User: What are the target and the starting binder?

Advisor: The target is a rhodanese domain-containing protein from Chloroflexota, possibly just one domain of it: MYTNISPTWLSYLIANSKHFILVDIRDDIDRNINYIKSSYHIKASEITKELKQLTSCKKTKIIIYDSCNDHSPIAATILLKTGYHNISILEGGLKQWLSEQYPVETNTK

The starting design is a 63-residue minibinder: NDDEEAALALRSPTFRALLRVLREVFPNDSAEEVIAALRRSGPEVTPAHLQIYRAFFRGEIEV

This is the structural model for those sequences.
């Protein structure tokens, strides 16, 4: 089963821990606008392949987000089926993260 | 309504990609078995998504 993680707790983890993988599963268009610091961009079509390259350890804490949680539960189910068992979803997605005024990175030049 | 929500969900390339990957990791499972796995992983499967999963895994639609 996956768990939900609040923006408050994720913000704490980003500041205080290095023992998790944060995954942005949105498409390129969304990623190019903004993203949460330290997140890996892994498009949904490549999620099993690309995650395996980041870690083969099935106990690794993995946190997934999308724009508003439409797709993260499906992605979590896929990863659980492939054996990862420490899966969390950012509650409310990037939309809730932004509404609570947590920071994002932008792709400015 | 559920039909409009299902059609809108299927416009998402991310959702369609997830459906394809879902079928890859559940290659021999019925629609009902995949739906059960989704329900065990999360608290809710919307009626619109349920309609899509049934149609997709029964071969009635492709993405």
């Amino acid at each position: 089963m996956y768990t939900n993680i609040s923006p408050t707790w994720l913000s704490y983890l980003i500041a205080n821990s290095k023992h998790f993988i944060l995954v942005d599963i949105r498409d390129d268009i969304d990623r190019n606008i903004n993203y949460i610091k330290s997140s890996y961009h892994i498009k949904a079509s490549e999620i099993t392949k690309e995650l395996k390259q980041l870690t083969s350890c099935k106990k690794t804490k993995i946190i997934i987000y999308d724009s508003c949680n439409d797709h993260s539960p499906i992605a979590a189910t896929i990863l659980l089926k492939t054996g990862y068992h420490n899966i969390s979803i950012l509650e409310g997605g990037l939309k809730q993260w932004l509404s609570e005024q947590y920071p994002v990175e932008t792709n400015t030049k | 309504n559920d039909d409009e929500e299902a059609a809108l969900a299927l416009r998402s390339p991310t959702f369609r990609a997830l459906l394809r990957v879902l079928r890859e990791v559940f290659p021999n499972d019925s629609a009902e078995e995949v739906i059960a796995a989704l329900r065990r992983s999360g608290p809710e499967v919307t009626p619109a998504h349920l309609q899509i999963y049934r149609a997709f895994f029964r071969g009635e639609i492709e993405v």

Structures and effects alike come from computed predictions, with no lab measurement behind them.

User: Where does the binder sit?

Advisor: Mainly on a target helix bearing Ile74, Ala75, Thr77, Ile78, Lys81 and Thr82, with Tyr2, Ala44, Ser45 and His71 in nearby loops. The binder's second helix supplies Thr14, Phe15, Ala17, Leu18, Val21, Leu22 and Val25. Phe26 follows in a loop, and the third helix adds Leu38 and Ser41. Each variant is compared with the template, meaning the best design so far.

User: What happens with alanine in place of Leu18, tyrosine in place of Phe26 and methionine in place of Tyr53?

Advisor: The modelled interaction gets weaker. Leu18 packs against the target's Ala44, His71, Ile74 and Ala75, whereas alanine reaches only Ile74. Tyr26 keeps target Lys81 but loses Thr77, and position 53 only grazes target Ile74 either way. Lost nonpolar packing at 18 is a plausible cause, though the three replacements cannot be separated.

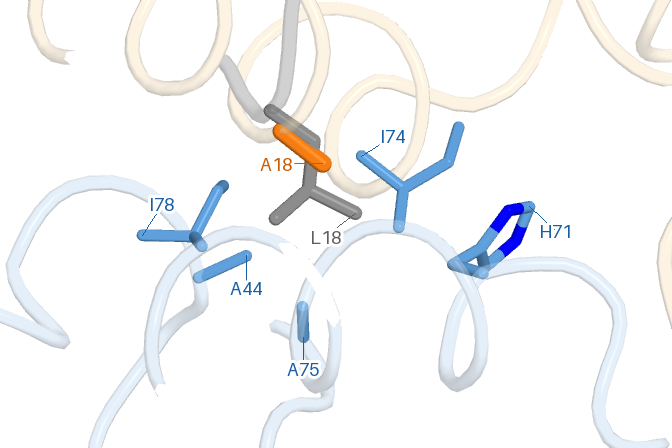
Alanine in place of Leu18 near target Ala44, His71, Ile74 and Ala75, with the old side chain gray, the new one orange and target residues blue. Throughout, dashed lines are the polar contacts of just the one model drawn; the text counts only contacts that most of the models share.

User: And tryptophan in place of Val25, on the second helix?

Advisor: This is expected to reduce affinity. Valine nestles against the target's Ile78, Lys81 and Thr82. Tryptophan gives up all three to pack against and hydrogen-bond with target Thr48. New polar contacts elsewhere, including a salt bridge from binder Asp29 to target Lys81, do not compensate. The large ring probably cannot occupy valine's spot.

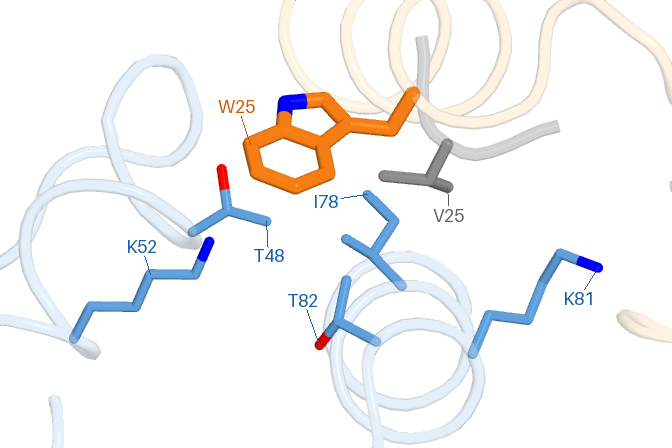
Tryptophan in place of Val25, with target Thr48, Ile78, Lys81 and Thr82.

User: What about leucine in place of Ala17, tyrosine in place of Phe26 and proline in place of Leu38?

Advisor: The combination is predicted to be strongly deleterious. In the template, Ala17 lies against target Ala44 and Ser45, while Phe26 and Leu38 both meet target Thr77. The variant has no reliable bound arrangement, so its contacts are unknown. Proline could disrupt the third helix, or leucine could crowd the target's loop, but neither is tested alone.

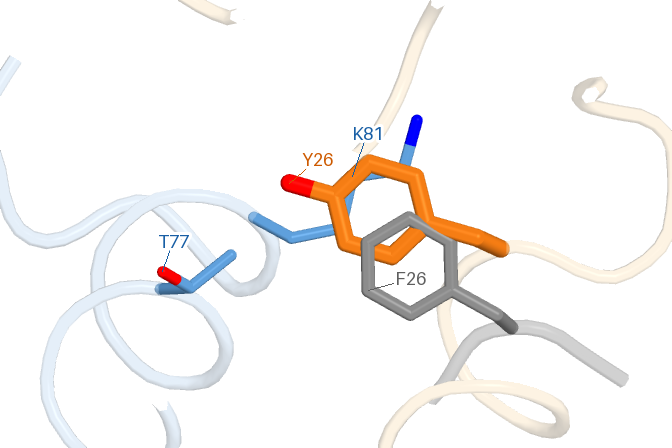
Tyrosine in place of Phe26, with target Thr77 and Lys81.

User: How does proline in place of Asp3 fare?

Advisor: It is predicted to be beneficial, and this variant becomes the template. Neither residue makes lasting contact with the target, so the interface offers no explanation. Proline often suits the beginning of a helix and may steady the binder's first one, though that is conjecture.

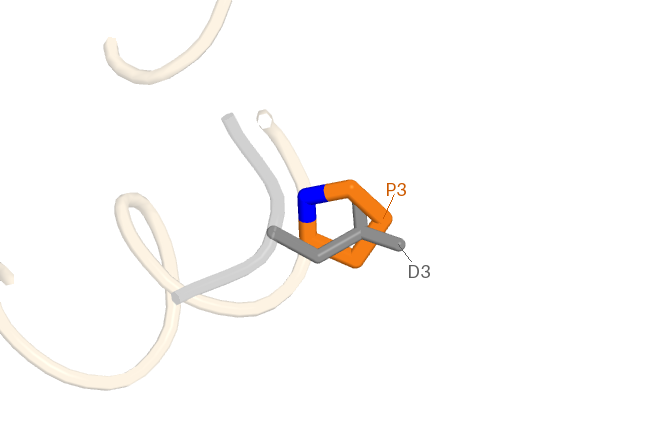
Proline in place of Asp3, with no target residue close enough to show.

User: What does tryptophan in place of Val21 do?

Advisor: The modelled interaction gets much weaker. Valine packs against the target's Ser45 and Ile78. Tryptophan keeps Ile78, reaches Thr48 and trades the packing on Ser45 for a hydrogen bond to its backbone. Its bulk probably hinders close seating of the second helix, a cost the added bond does not repay.

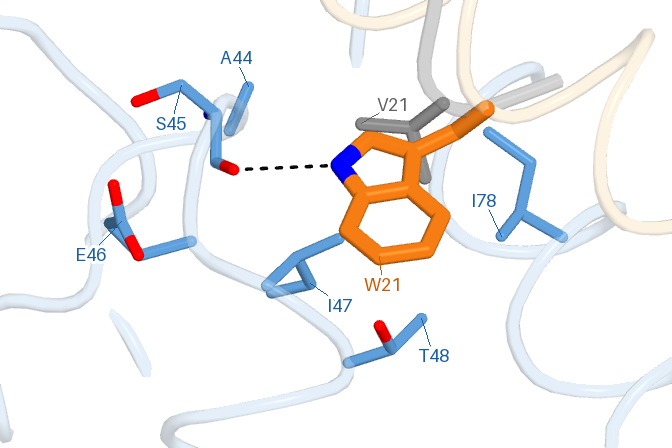
Tryptophan in place of Val21, with target Ser45, Thr48 and Ile78.

User: And threonine in place of Ser30?

Advisor: That is predicted to be neutral, so the template stays. The position lies in a binder loop, and neither of these similar hydroxyl-bearing side chains engages the target consistently.

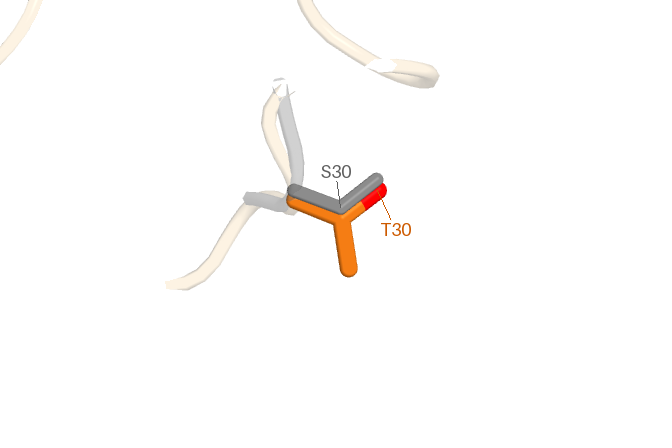
Threonine in place of Ser30, with no target residue near enough to draw.

User: What about tyrosine in place of Phe15?

Advisor: Affinity is expected to remain about the same, and the template keeps phenylalanine. Both rings rest on the target's His71 and Ile74. The ring seems to do the work, with the added hydroxyl tolerated but bringing no evident gain.

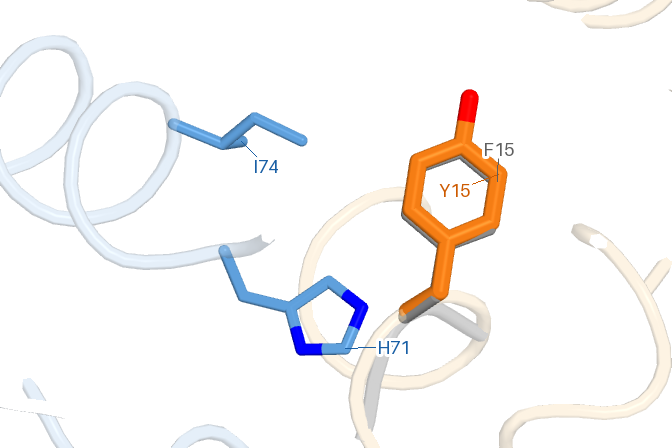
Tyrosine in place of Phe15, with target His71 and Ile74.

User: Suppose there is tryptophan in place of Thr14, serine in place of Leu38 and isoleucine in place of Gly42?

Advisor: Together they are expected to reduce affinity sharply. Originally Thr14 touches target His71, Leu38 meets Thr77, and Gly42, in the loop after the third helix, brushes Tyr2. No dependable complex is predicted for the variant. Added bulk at 14, lost nonpolar surface at 38 or a stiffer loop at 42 could each contribute.

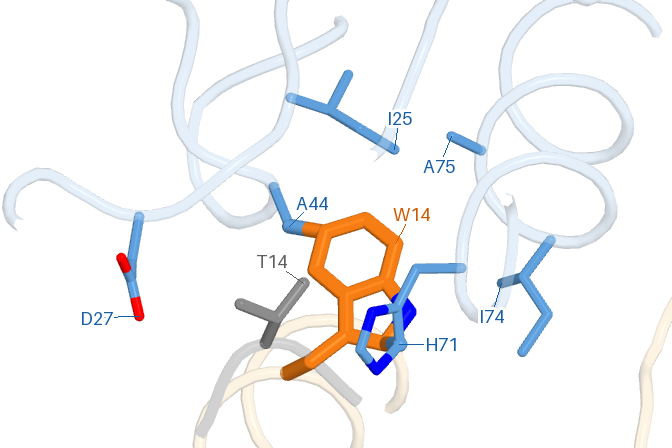
Tryptophan in place of Thr14, with target Asp27, Ala44, His71 and Ile74.

User: How about aspartate in place of Leu18, isoleucine in place of Val21 and lysine in place of Arg40?

Advisor: The modelled interaction gets far weaker, and the binder's placement becomes uncertain. Leu18 and Val21 normally cover the target's patch around Ile74, Ala75 and Ile78, while Arg40 hardly reaches target Met1. Burying aspartate's charge on that nonpolar patch is the likeliest problem, although the two conservative replacements may share responsibility.

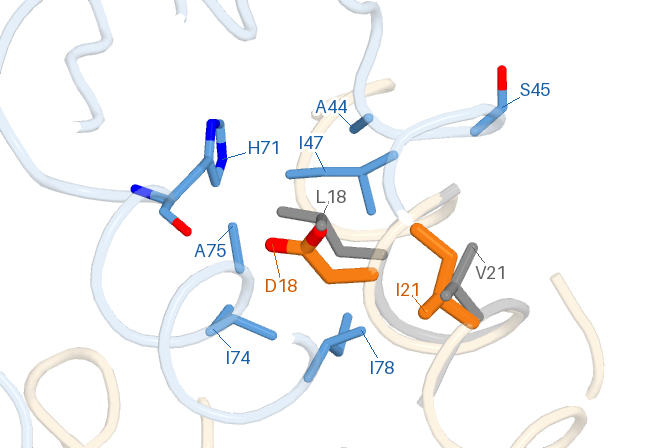
Aspartate in place of Leu18 and isoleucine in place of Val21, laid onto the earlier design's pose beside target Ala44, Ser45, Ile74 and Ile78.

User: And isoleucine in place of Val25, phenylalanine in place of Leu38 and isoleucine in place of Gly42?

Advisor: The set is predicted to be highly deleterious. The binder shifts, and Ile25 only skims target Ile78, losing Lys81 and Thr82. Phe38 packs against target Ile74 instead of Thr77, and Ile42 grazes Ile74, away from Tyr2. Binder Ser41 also loses its hydrogen bond to target Thr77. The larger side chains may collectively push the binder out of register.

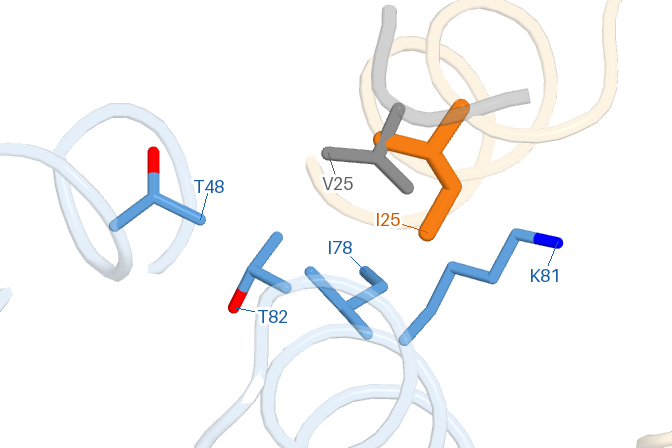
Isoleucine in place of Val25, with target Ile78, Lys81 and Thr82.

User: What follows from arginine in place of Ala17, lysine in place of Leu22 and arginine in place of Pro43?

Advisor: A large reduction in affinity is expected, with no trustworthy binding geometry. In the template, Ala17 sits by target Ala44 and Ser45, Leu22 covers Ile74 and Ile78, and Pro43 meets Tyr2 and Pro73. Long, positively charged side chains probably suit this close packing poorly, especially lysine facing two isoleucines, but their individual effects are unresolved.

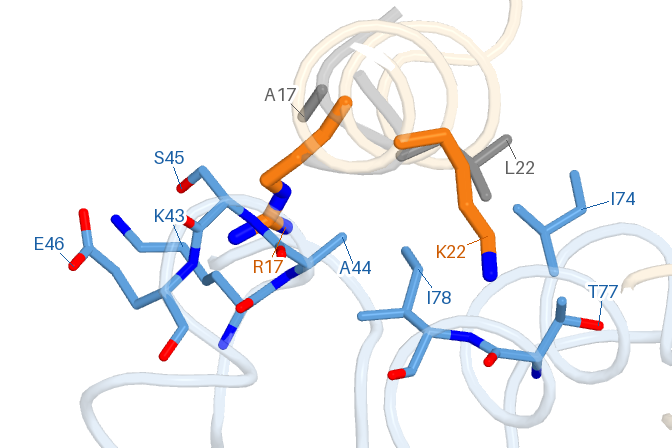
Arginine in place of Ala17 and lysine in place of Leu22, overlaid on the earlier design's pose near target Ala44, Ser45, Ile74 and Ile78.

User: What about threonine in place of Val25, isoleucine in place of Pro43 and methionine in place of Tyr53?

Advisor: Here the modelled interaction gets substantially weaker. Threonine loses the target's Ile78 and Lys81 and just brushes Thr82. Ile43 keeps target Pro73 but exchanges Tyr2 for Ile74, and Met53 has no persistent contact. Threonine is about valine's size, so its polarity may matter, though the accompanying replacements leave that open.

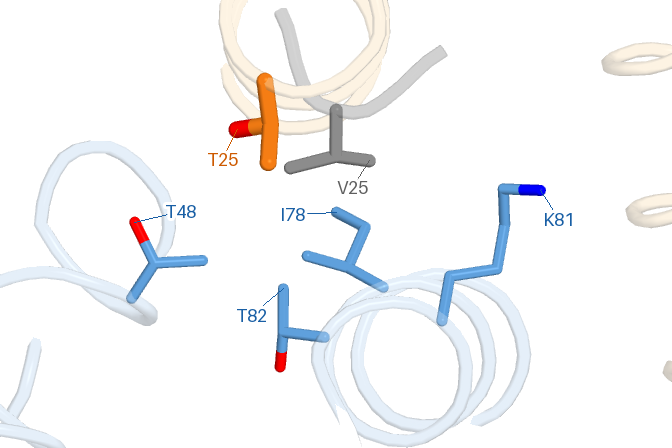
Threonine in place of Val25, with target Ile78, Lys81 and Thr82.

User: And isoleucine in place of Leu18?

Advisor: This is predicted to be deleterious. Isoleucine retains the target's Ile74 and Ala75 and gains Ile78, but lets go of Ala44 and His71. Binder Ala17 also parts from target Ser45, and binder Pro43 from target Pro73. Since the two side chains are isomers, shape is the likely reason: branching nearer the backbone changes their reach.

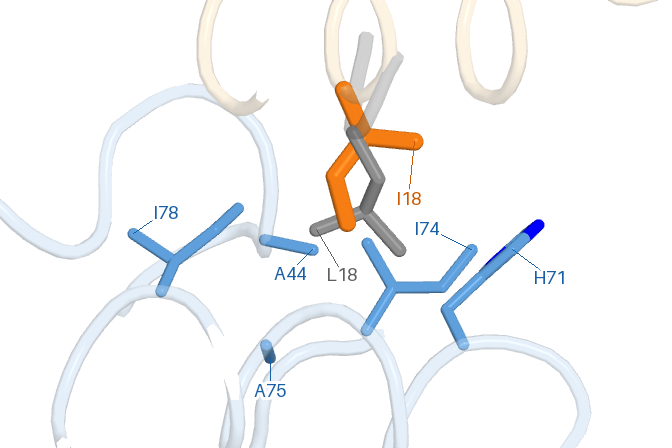
Isoleucine in place of Leu18, with target Ala44, His71, Ile74, Ala75 and Ile78.

User: What of asparagine in place of Asp2, alanine in place of Pro43 and arginine in place of Glu44?

Advisor: These are expected to enhance affinity, and all three join Pro3 in the template. Positions 2 and 44 have no stable target contact before or after. Ala43 keeps target Pro73 and releases Tyr2, while binder Gly42 gains a backbone hydrogen bond to that tyrosine. The loop may settle more comfortably, or the reduced negative charge may help; no single replacement can be credited.

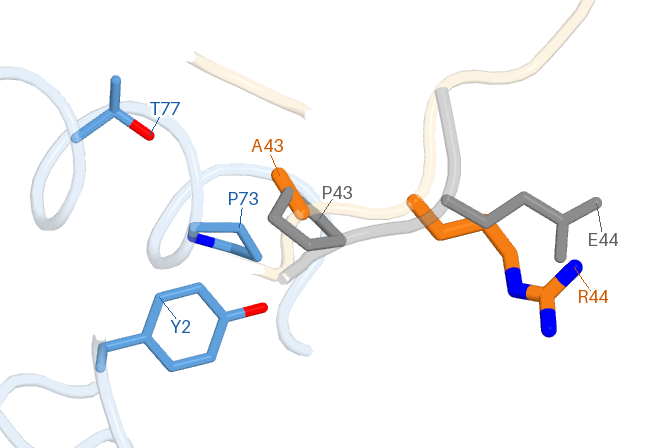
Alanine in place of Pro43 and arginine in place of Glu44, with target Tyr2, Pro73 and Thr77.

User: How does phenylalanine in place of Leu18 compare?

Advisor: The modelled interaction gets weaker. The ring keeps all of leucine's partners and adds the target's Ile25 and Ile78, yet the backbone hydrogen bond from binder Gly42 to target Tyr2 disappears. Touching more residues need not mean fitting better, and the rigid ring may alter how the binder sits.

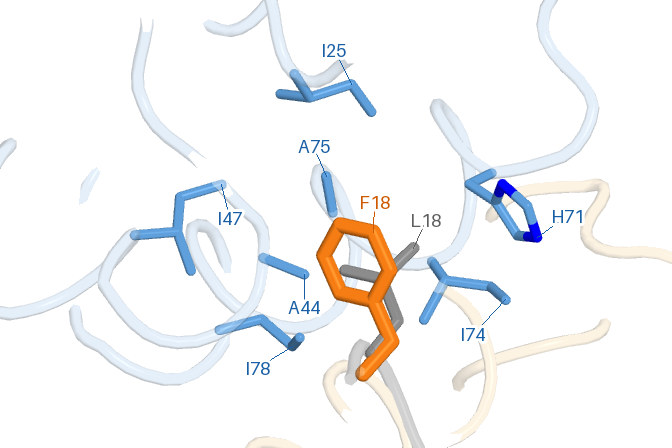
Phenylalanine in place of Leu18, with target Ile25, Ala44, His71, Ile74, Ala75 and Ile78.

User: And methionine in place of Gln51, on the fourth helix?

Advisor: It is predicted to be beneficial and is carried into the template. Neither side chain contacts the target steadily, so the contacts leave the gain unexplained. An effect on the binder's own fold is possible.

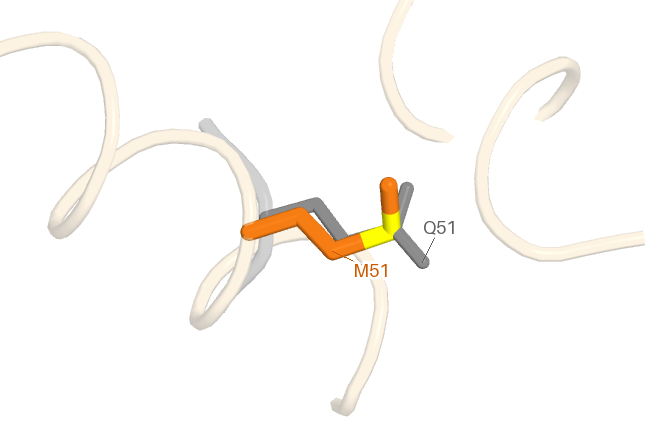
Methionine in place of Gln51, with no target residue close enough to appear.

User: Which design is best overall?

Advisor: The one carrying Asn2, Pro3, Ala43, Arg44 and Met51. Its modelled interaction is much stronger than the starting design's, and its interface is confidently predicted: NNPEEAALALRSPTFRALLRVLREVFPNDSAEEVIAALRRSGARVTPAHLMIYRAFFRGEIEV

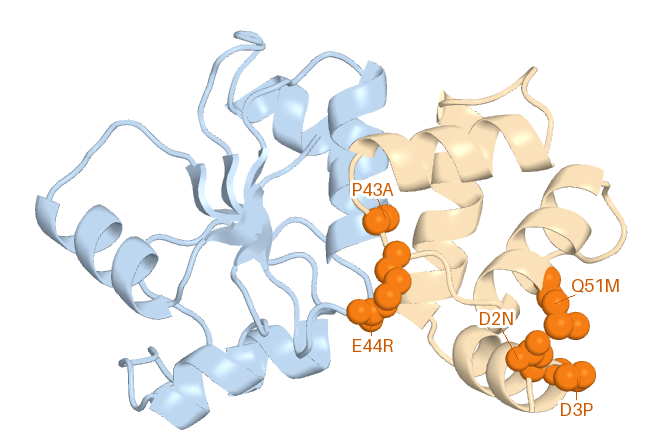
The final complex, with the target pale blue, the binder pale orange and side chains that differ from the start as orange spheres.

User: So what does this target want from a binder?

Advisor: The predictions favor a closely fitted, mostly nonpolar helix face over the target's Ile74 and Ile78. On the binder, that means leucine at 18, in preference to isoleucine or phenylalanine, compact valines at 21 and 25, and phenylalanine or tyrosine at 15. The best design also retains Thr14, Ala17, Leu22, Phe26 and Leu38, though none is tested alone. At the edge, binder Ser41 hydrogen-bonds to target Thr77, and the backbones of Ser41 and Gly42 bond to target Tyr2.

The predictions disfavor tryptophan at 21 or 25 and, less certainly because they come in combinations, charges in the nonpolar face, proline or serine at 38, and isoleucine at 42. They favor preserving the central packing and seeking gains in the bordering loop and away from the interface.